Student: The target is ribosomal RNA large subunit methyltransferase H: MQNIDLICIGKMNAKYFAEGVAEYQKRLAAFAAFRIIELPEEKIEEKNASDAVVKKALDKEGKAILSNVRKGAAIVAMCIEGRQISSDELAQFLADRANSGAGDVAFVIGSSHGLSDEVKKAAALRFSMGRITMPHQLARLVLTEQIYRACTINAGMKYHK

The starting binder is: SLQEKLIRYVLAGLREQYKENGASDEQIEVALEFFRQAAIEAYRKADASAGSGGASFLDFANPSFAEMKAFFDARGVDASAFRKFFHE

The predicted pose of the binder on its target:
């Protein structure tokens, strides 16, 4: 069974987020060993958020992300400059990884400031969730739904509403 | 359904974001209706693809600012406060 990790900077504590993620996570258990890993967010006071301060915080977060990625796992980095891909394309990516014999995948969502260059350079795929800014905890819910949809495509199963 | 809950949660998150950024109640309600209609249409298209998962939530999260502005203009409401939330 493929290991799929969702590595997130910050806590998943929004009430409406937690219910949705839990339901999709339950459904994902039929297709993958899916888990969510929360890592601490580096605190940056917005009044002091120079490019250098932000970069240093992102670099520290990035090292924590990479230390939690399974050996040999493909990293999917969630970033605005990434590719907007269809559910079929995401499904194909997961299937290709599963068939490669080293099929583990780590989806990573950074802070509101994004992801470090190190994480982006390590990524096998840079994935954009579209043109619209979303709160980061909401983006986690949306990504979890997209992973579930991709898994149902690969299994040839009806997407369960 | 879980899709209906997902749409509600997305709209709730967007409401809070727009409120924190100073949009008026009227502007927020028009924006939420715009996204609600886009979400309903995207999921209707996904259902019509016979379980392939063709269209997804992300497919409707790609409206342009021009599309939002047209929706607002039809209702006589100024959309300029929302331009910063669109990435071209």
């Amino acid at each position: 069974m493929q290991n799929i990790d969702l590595i997130c900077i910050g806590k998943m504590n929004a009430k409406y987020f937690a219910e949705g993620v839990a339901e999709y996570q339950k459904r994902l258990a039929a297709f993958a060993a899916f888990r969510i890993i929360e890592l601490p967010e580096e605190k940056i006071e917005e009044k002091n958020a120079s490019d250098a301060v932000v970069k240093k915080a992102l670099d520290k977060e990035g090292k924590a992300i990479l230390s939690n990625v399974r050996k040999g796992a493909a990293i999917v980095a969630m970033c605005i400059e990434g590719r907007q891909i269809s559910s079929d394309e995401l499904a194909q990516f997961l299937a290709d990884r599963a068939n490669s014999g080293a099929g583990d995948v780590a989806f990573v969502i950074g802070s509101s400031h994004g992801l470090s260059d190190e994480v982006k350079k390590a990524a096998a795929l840079r994935f954009s969730m579209g043109r619209i800014t979303m709160p980061h905890q909401l983006a986690r819910l949306v990504l979890t739904e997209q992973i579930y949809r991709a898994c149902t495509i690969n299994a040839g199963m009806k997407y369960h509403k | 359904s879980l899709q209906e809950k997902l749409i509600r949660y997305v709209l709730a998150g967007l409401r809070e974001q727009y409120k924190e950024n100073g949009a008026s109640d009227e502007q927020i309600e028009v924006a939420l209706e715009f996204f609600r209609q886009a979400a309903i249409e995207a999921y209707r298209k996904a259902d019509a693809s016979a379980g392939s998962g063709g269209a997804s939530f992300l497919d409707f999260a790609n409206p342009s600012f021009a599309e939002m502005k047209a929706f607002f203009d039809a209702r006589g409401v100024d959309a300029s406060a929302f331009r910063k939330f669109f990435h071209e």

Tutor: All structures and binding changes here are computer predictions, not measurements.

Student: What does the first trial do, with V to L at position 10, S to N at 56 and A to G at 61?

Tutor: Predicted binding is about the same. L10 meets the target's L138 just as valine did, while N56 gives up serine's hydrogen bond to target Q146. The starting design remains the template.

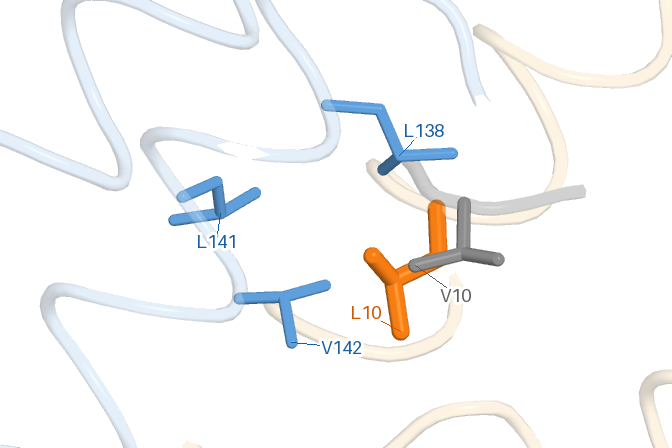
V to L at position 10 beside target L138, with the old side chain gray, the new orange and target residues blue. In every panel, a dashed line is a polar contact in that particular model; the discussion ignores those that don't recur across predictions.

Student: What about G to Y at position 13, Q to L at 17 and H to K at 87?

Tutor: This is expected to reduce affinity. Y13 gains a hydrogen bond to the backbone of target T133, but K87 and the binder's F85 lose their bonds to that residue, and L17 leaves target P135. Loosening the binder's tail may outweigh the gain.

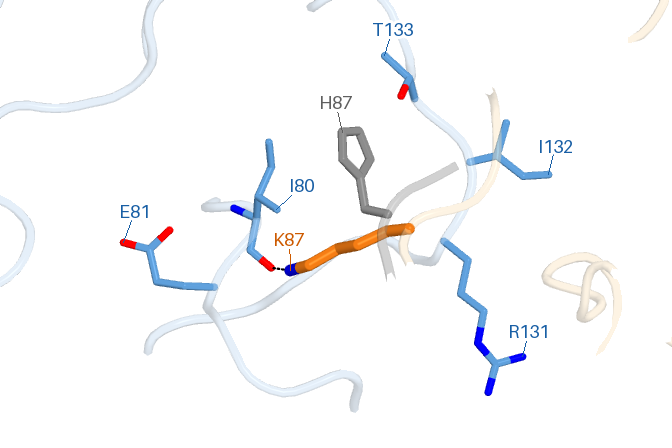
H to K at position 87, near target R131 and T133.

Student: And Q to L at position 3 with L to I at 14?

Tutor: Predicted binding is weaker. In the first helix, L3 keeps little of glutamine's contact with target K161, and I14 loses a faint touch on target T133. Either could be responsible.

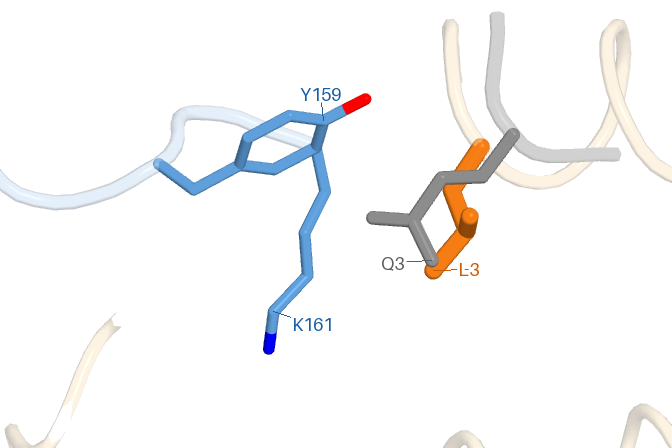
Q to L at position 3, near target Y159 and K161.

Student: Suppose we take S to Y at position 1, F to E at 85 and H to W at 87.

Tutor: That is predicted to weaken binding. Y1 rests against target K161, but the tail loses its hydrogen bonds to target R131 and T133, and the binder sits differently. This again suggests that the tail is an anchor.

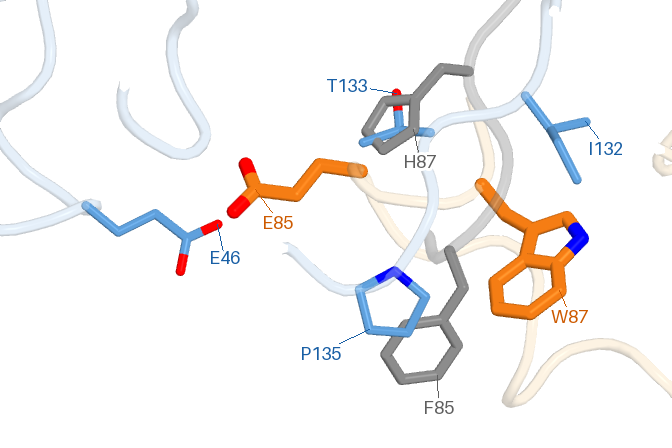
H to W at position 87 and F to E at 85 near target I132 and T133, with the old binder overlaid on the new pose.

Student: How about S to I at position 52, S to D at 56 and K to A at 84?

Tutor: Expected affinity hardly moves. The loop's D56 keeps the hydrogen bond to target Q146 and forms a salt bridge with target R149, while binder D47 loses one with target K161, perhaps an even trade.

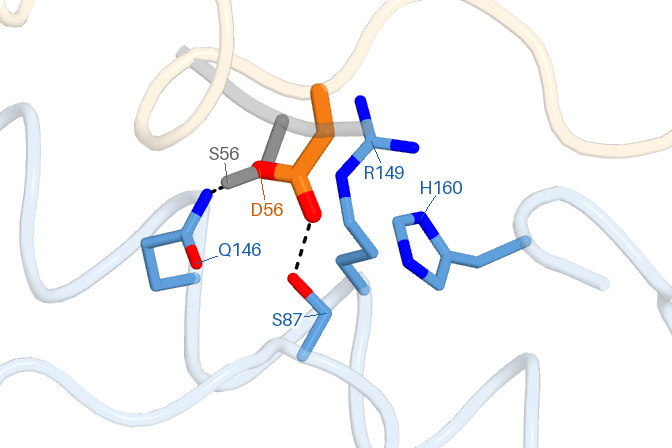
S to D at position 56, near target S87, Q146 and R149.

Student: Next, Q to Y at position 17, A to M at 61 and P to V at 63?

Tutor: Predicted binding stays level. Y17 still lies against target P135, and M61 reaches the target's hydrophobic I132 and M134, while V63 draws away from I132. The template is still the starting design.

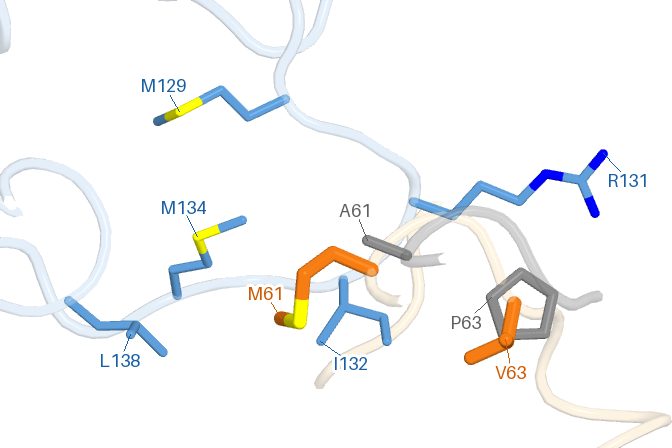
A to M at position 61 and P to V at 63, near target R131, I132 and M134.

Student: What happens with L to E at position 6 alone?

Tutor: The replacement is expected to reduce affinity. Leucine lies against target L141 and E145. Glutamate gains a hydrogen bond to target Y24, but loses L141 and brings a negative charge beside E145. Repulsion and lost hydrophobic contact are the likely costs.

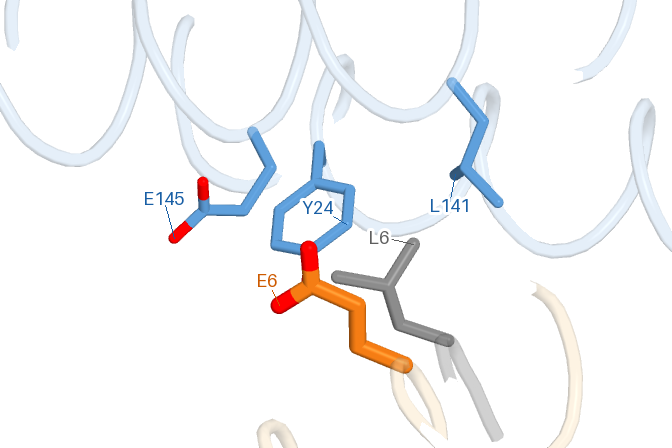
L to E at position 6, beside target Y24, L141 and E145.

Student: And P to V at position 63 by itself?

Tutor: Predicted binding is stronger, and this becomes the template. Valine has less contact with target I132 than proline had, so local contacts don't explain it, although binder Y43 and A46 now meet target Y159 and R149, respectively. Its two earlier companions may have masked the benefit.

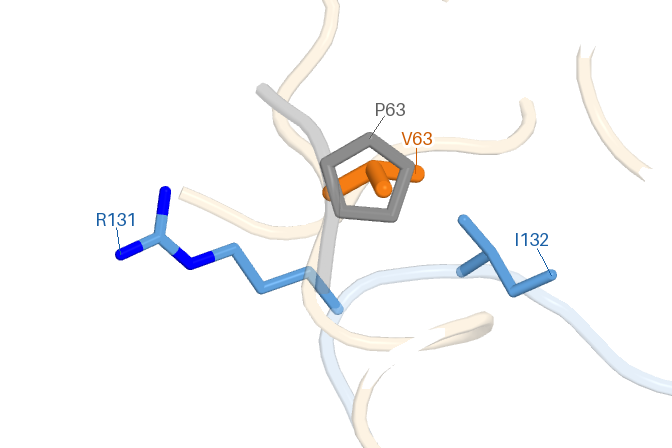
P to V at position 63, near target R131 and I132.

Student: What of Y to L at position 9, D to K at 47 and F to Y at 57?

Tutor: Together they are predicted to weaken binding. The smaller L9 no longer reaches target G20, and Y57 trades target E145 for V142. Reversing the charge at 47 removes salt bridges to target R149 and K161, a plausible contributor.

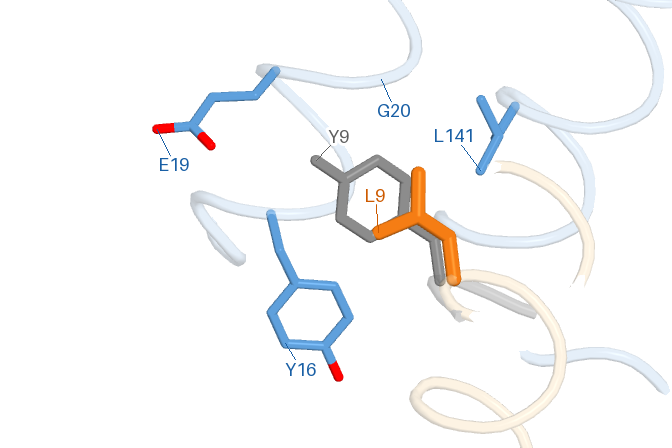
Y to L at position 9, near target Y16, G20 and L141.

Student: Does S to E at position 52 matter?

Tutor: Predicted affinity is essentially unchanged. This loop residue hydrogen bonds to target D88 through its backbone, which either side chain allows.

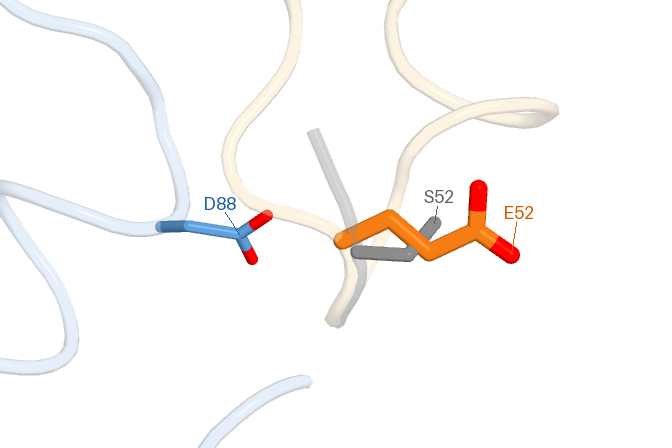
S to E at position 52, beside target D88.

Student: How do L to W at position 6, Y to L at 9 and S to D at 56 fare?

Tutor: Predicted binding is weaker. W6 adds contacts with target Y24 and V142, but L9 again loses target G20, and this time D56 fails to bond with target Q146. The costs can't be separated.

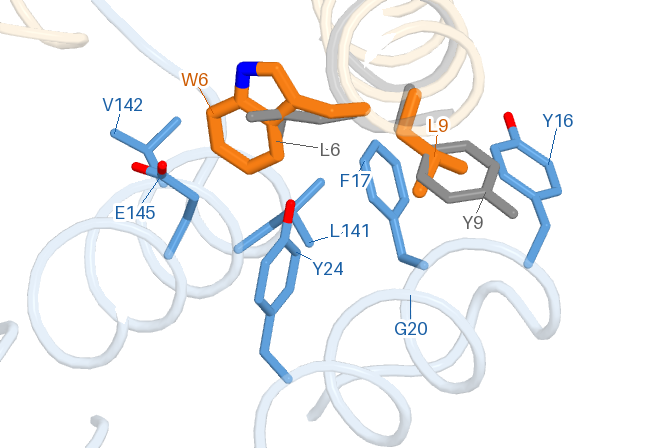
Y to L at position 9 and L to W at 6, near target Y16, Y24 and L141.

Student: And L to Y at position 6 with L to S at 58?

Tutor: The pair is expected to reduce affinity. Y6 reaches the same target residues as tryptophan did. In the third helix, however, small, polar S58 gives up most of leucine's contact with target F127, M129, V142 and Q146, probably leaving a largely hydrophobic patch uncovered.

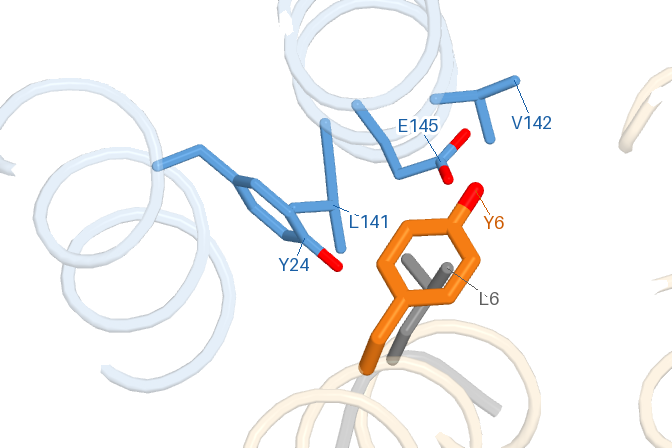
L to Y at position 6, near target Y24, L141, V142 and E145.

Student: What about Q to R at position 3 and A to D at 50?

Tutor: These are expected to enhance affinity, and both enter the template. R3 hydrogen bonds to the backbone of target H160 and lies along target K161, despite their shared positive charge. D50 loses alanine's contact with target I153. A firmer hold on the target's C-terminus may explain the gain, though neither replacement is tested alone.

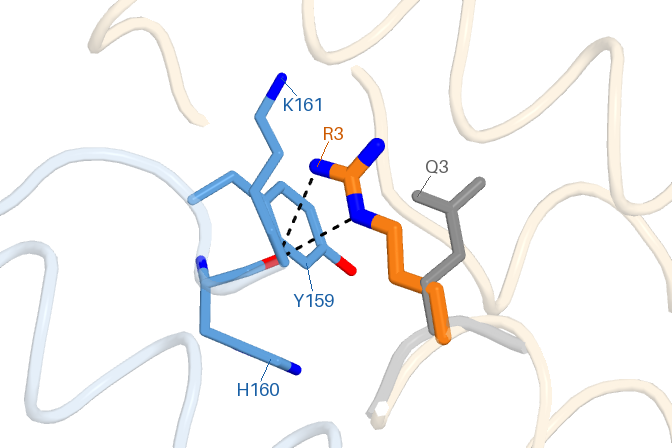
Q to R at position 3, beside target H160 and K161.

Student: Then A to E at position 66?

Tutor: No real change in binding is predicted. Neither side chain at this fourth-helix position keeps in touch with the target.

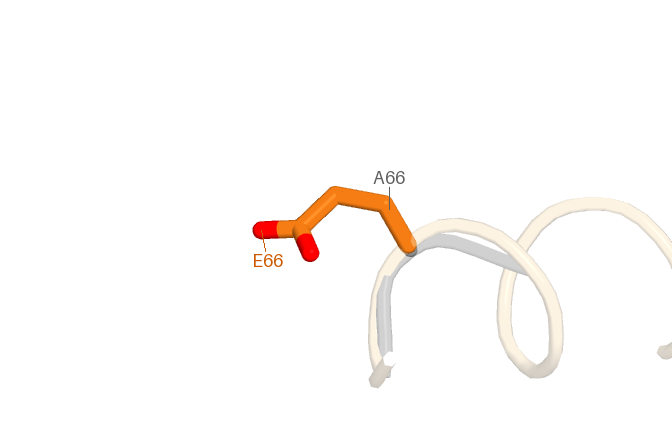
A to E at position 66, with no target residue close enough to draw.

Student: What follows from Q to F at position 17, N to W at 62 and F to L at 72?

Tutor: The trio is predicted to strengthen binding and joins the template. F17 exchanges a hydrogen bond to target T133 for close contact with it, and stays against P135. W62 loses asparagine's bond to target Q84 but spreads across Q84 and S128 through R131. L72 is away from the interface. Broad aromatic surfaces may suit these target loops, though the credit can't be divided.

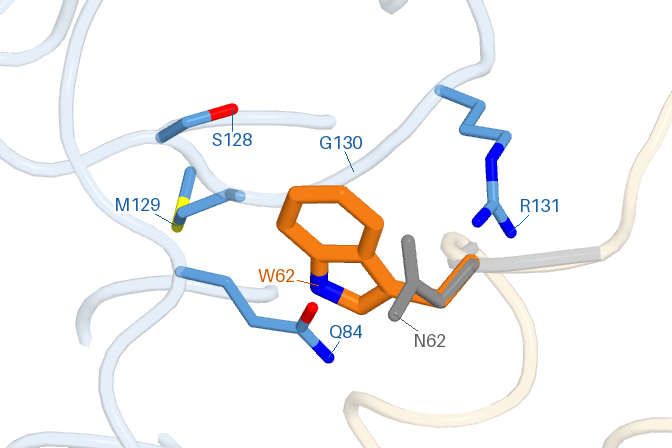
N to W at position 62, against target Q84 and S128 through R131.

Student: How about S to I at position 52 with F to M at 57?

Tutor: Predicted binding is much weaker. I52 loses a backbone hydrogen bond to target R149. M57 only grazes target E145, where the ring sat snugly, and loses a backbone bond to target Y159. Position 52 tolerated earlier replacements, so I suspect the missing ring, although the template has since changed.

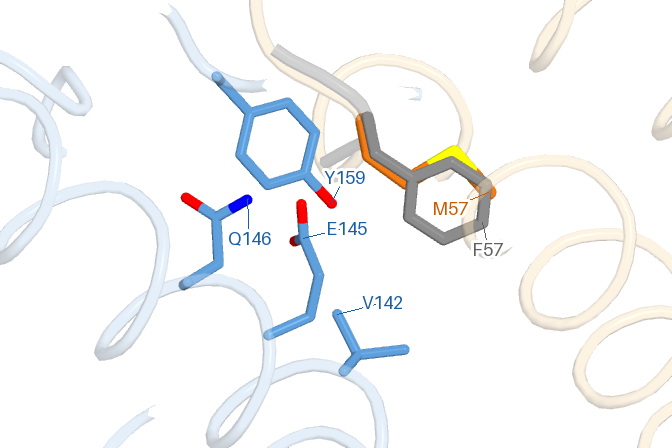
F to M at position 57, near target E145, Q146 and Y159.

Student: And F to H at position 35?

Tutor: Expected affinity holds about steady. Histidine keeps little of phenylalanine's contact with target I132, so this second-helix contact seems dispensable.

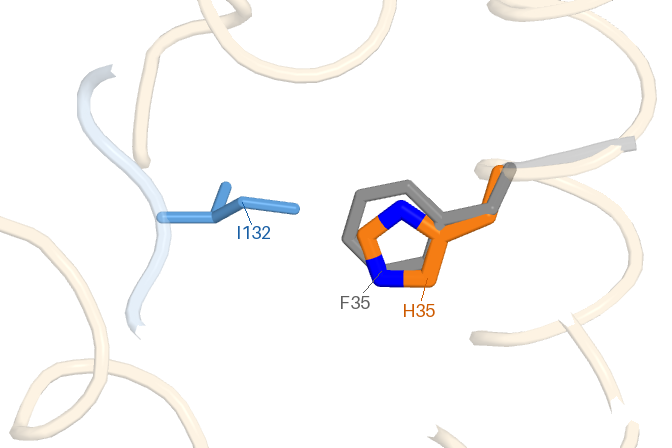
F to H at position 35, beside target I132.

Student: What about L to P at position 6, G to S at 51 and F to S at 85?

Tutor: They are expected to reduce affinity sharply. P6 loses target Y24 and L141, and proline may distort the first helix, whose L2 and K5 also lose target E23. S51 makes only glancing contacts, while S85 keeps its backbone bonds to target T133 but lacks the ring that lay against it.

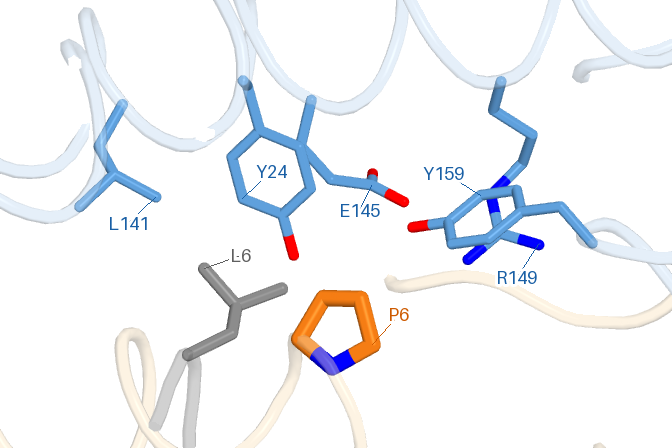
L to P at position 6, near target Y24, L141 and E145.

Student: Which design is best overall?

Tutor: The template carrying R3, F17, D50, W62, V63 and L72, whose predicted binding is far stronger than at the start: SLREKLIRYVLAGLREFYKENGASDEQIEVALEFFRQAAIEAYRKADASDGSGGASFLDFAWVSFAEMKAFLDARGVDASAFRKFFHE

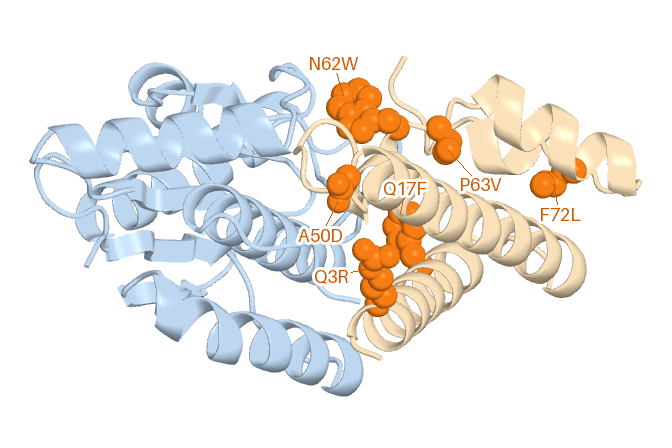
The final complex, with the target pale blue, the binder pale orange and side chains that differ from the start as orange spheres.

Student: So what does this target want from a binder?

Tutor: The predictions favor a hydrophobic face on the first helix, with L6 against target Y24 and L141, and Y9 against target Y16 and G20. In the third helix they favor aromatic F57 by target E145 and hydrophobic L58 by F127 and M129, followed by valine at 63. Binder F85 and H87 appear to secure the tail through hydrogen bonds to target R131 and T133. Arginine at 3 and aromatics at 17 and 62 are favored too, though only tested within groups.

The clearest thing to avoid is a negative charge at 6. Combined trials also caution against proline there, shrinking 9, 57 or 58, a positive charge at 47, and disturbing the tail. Positions 35 and 66 look more forgiving.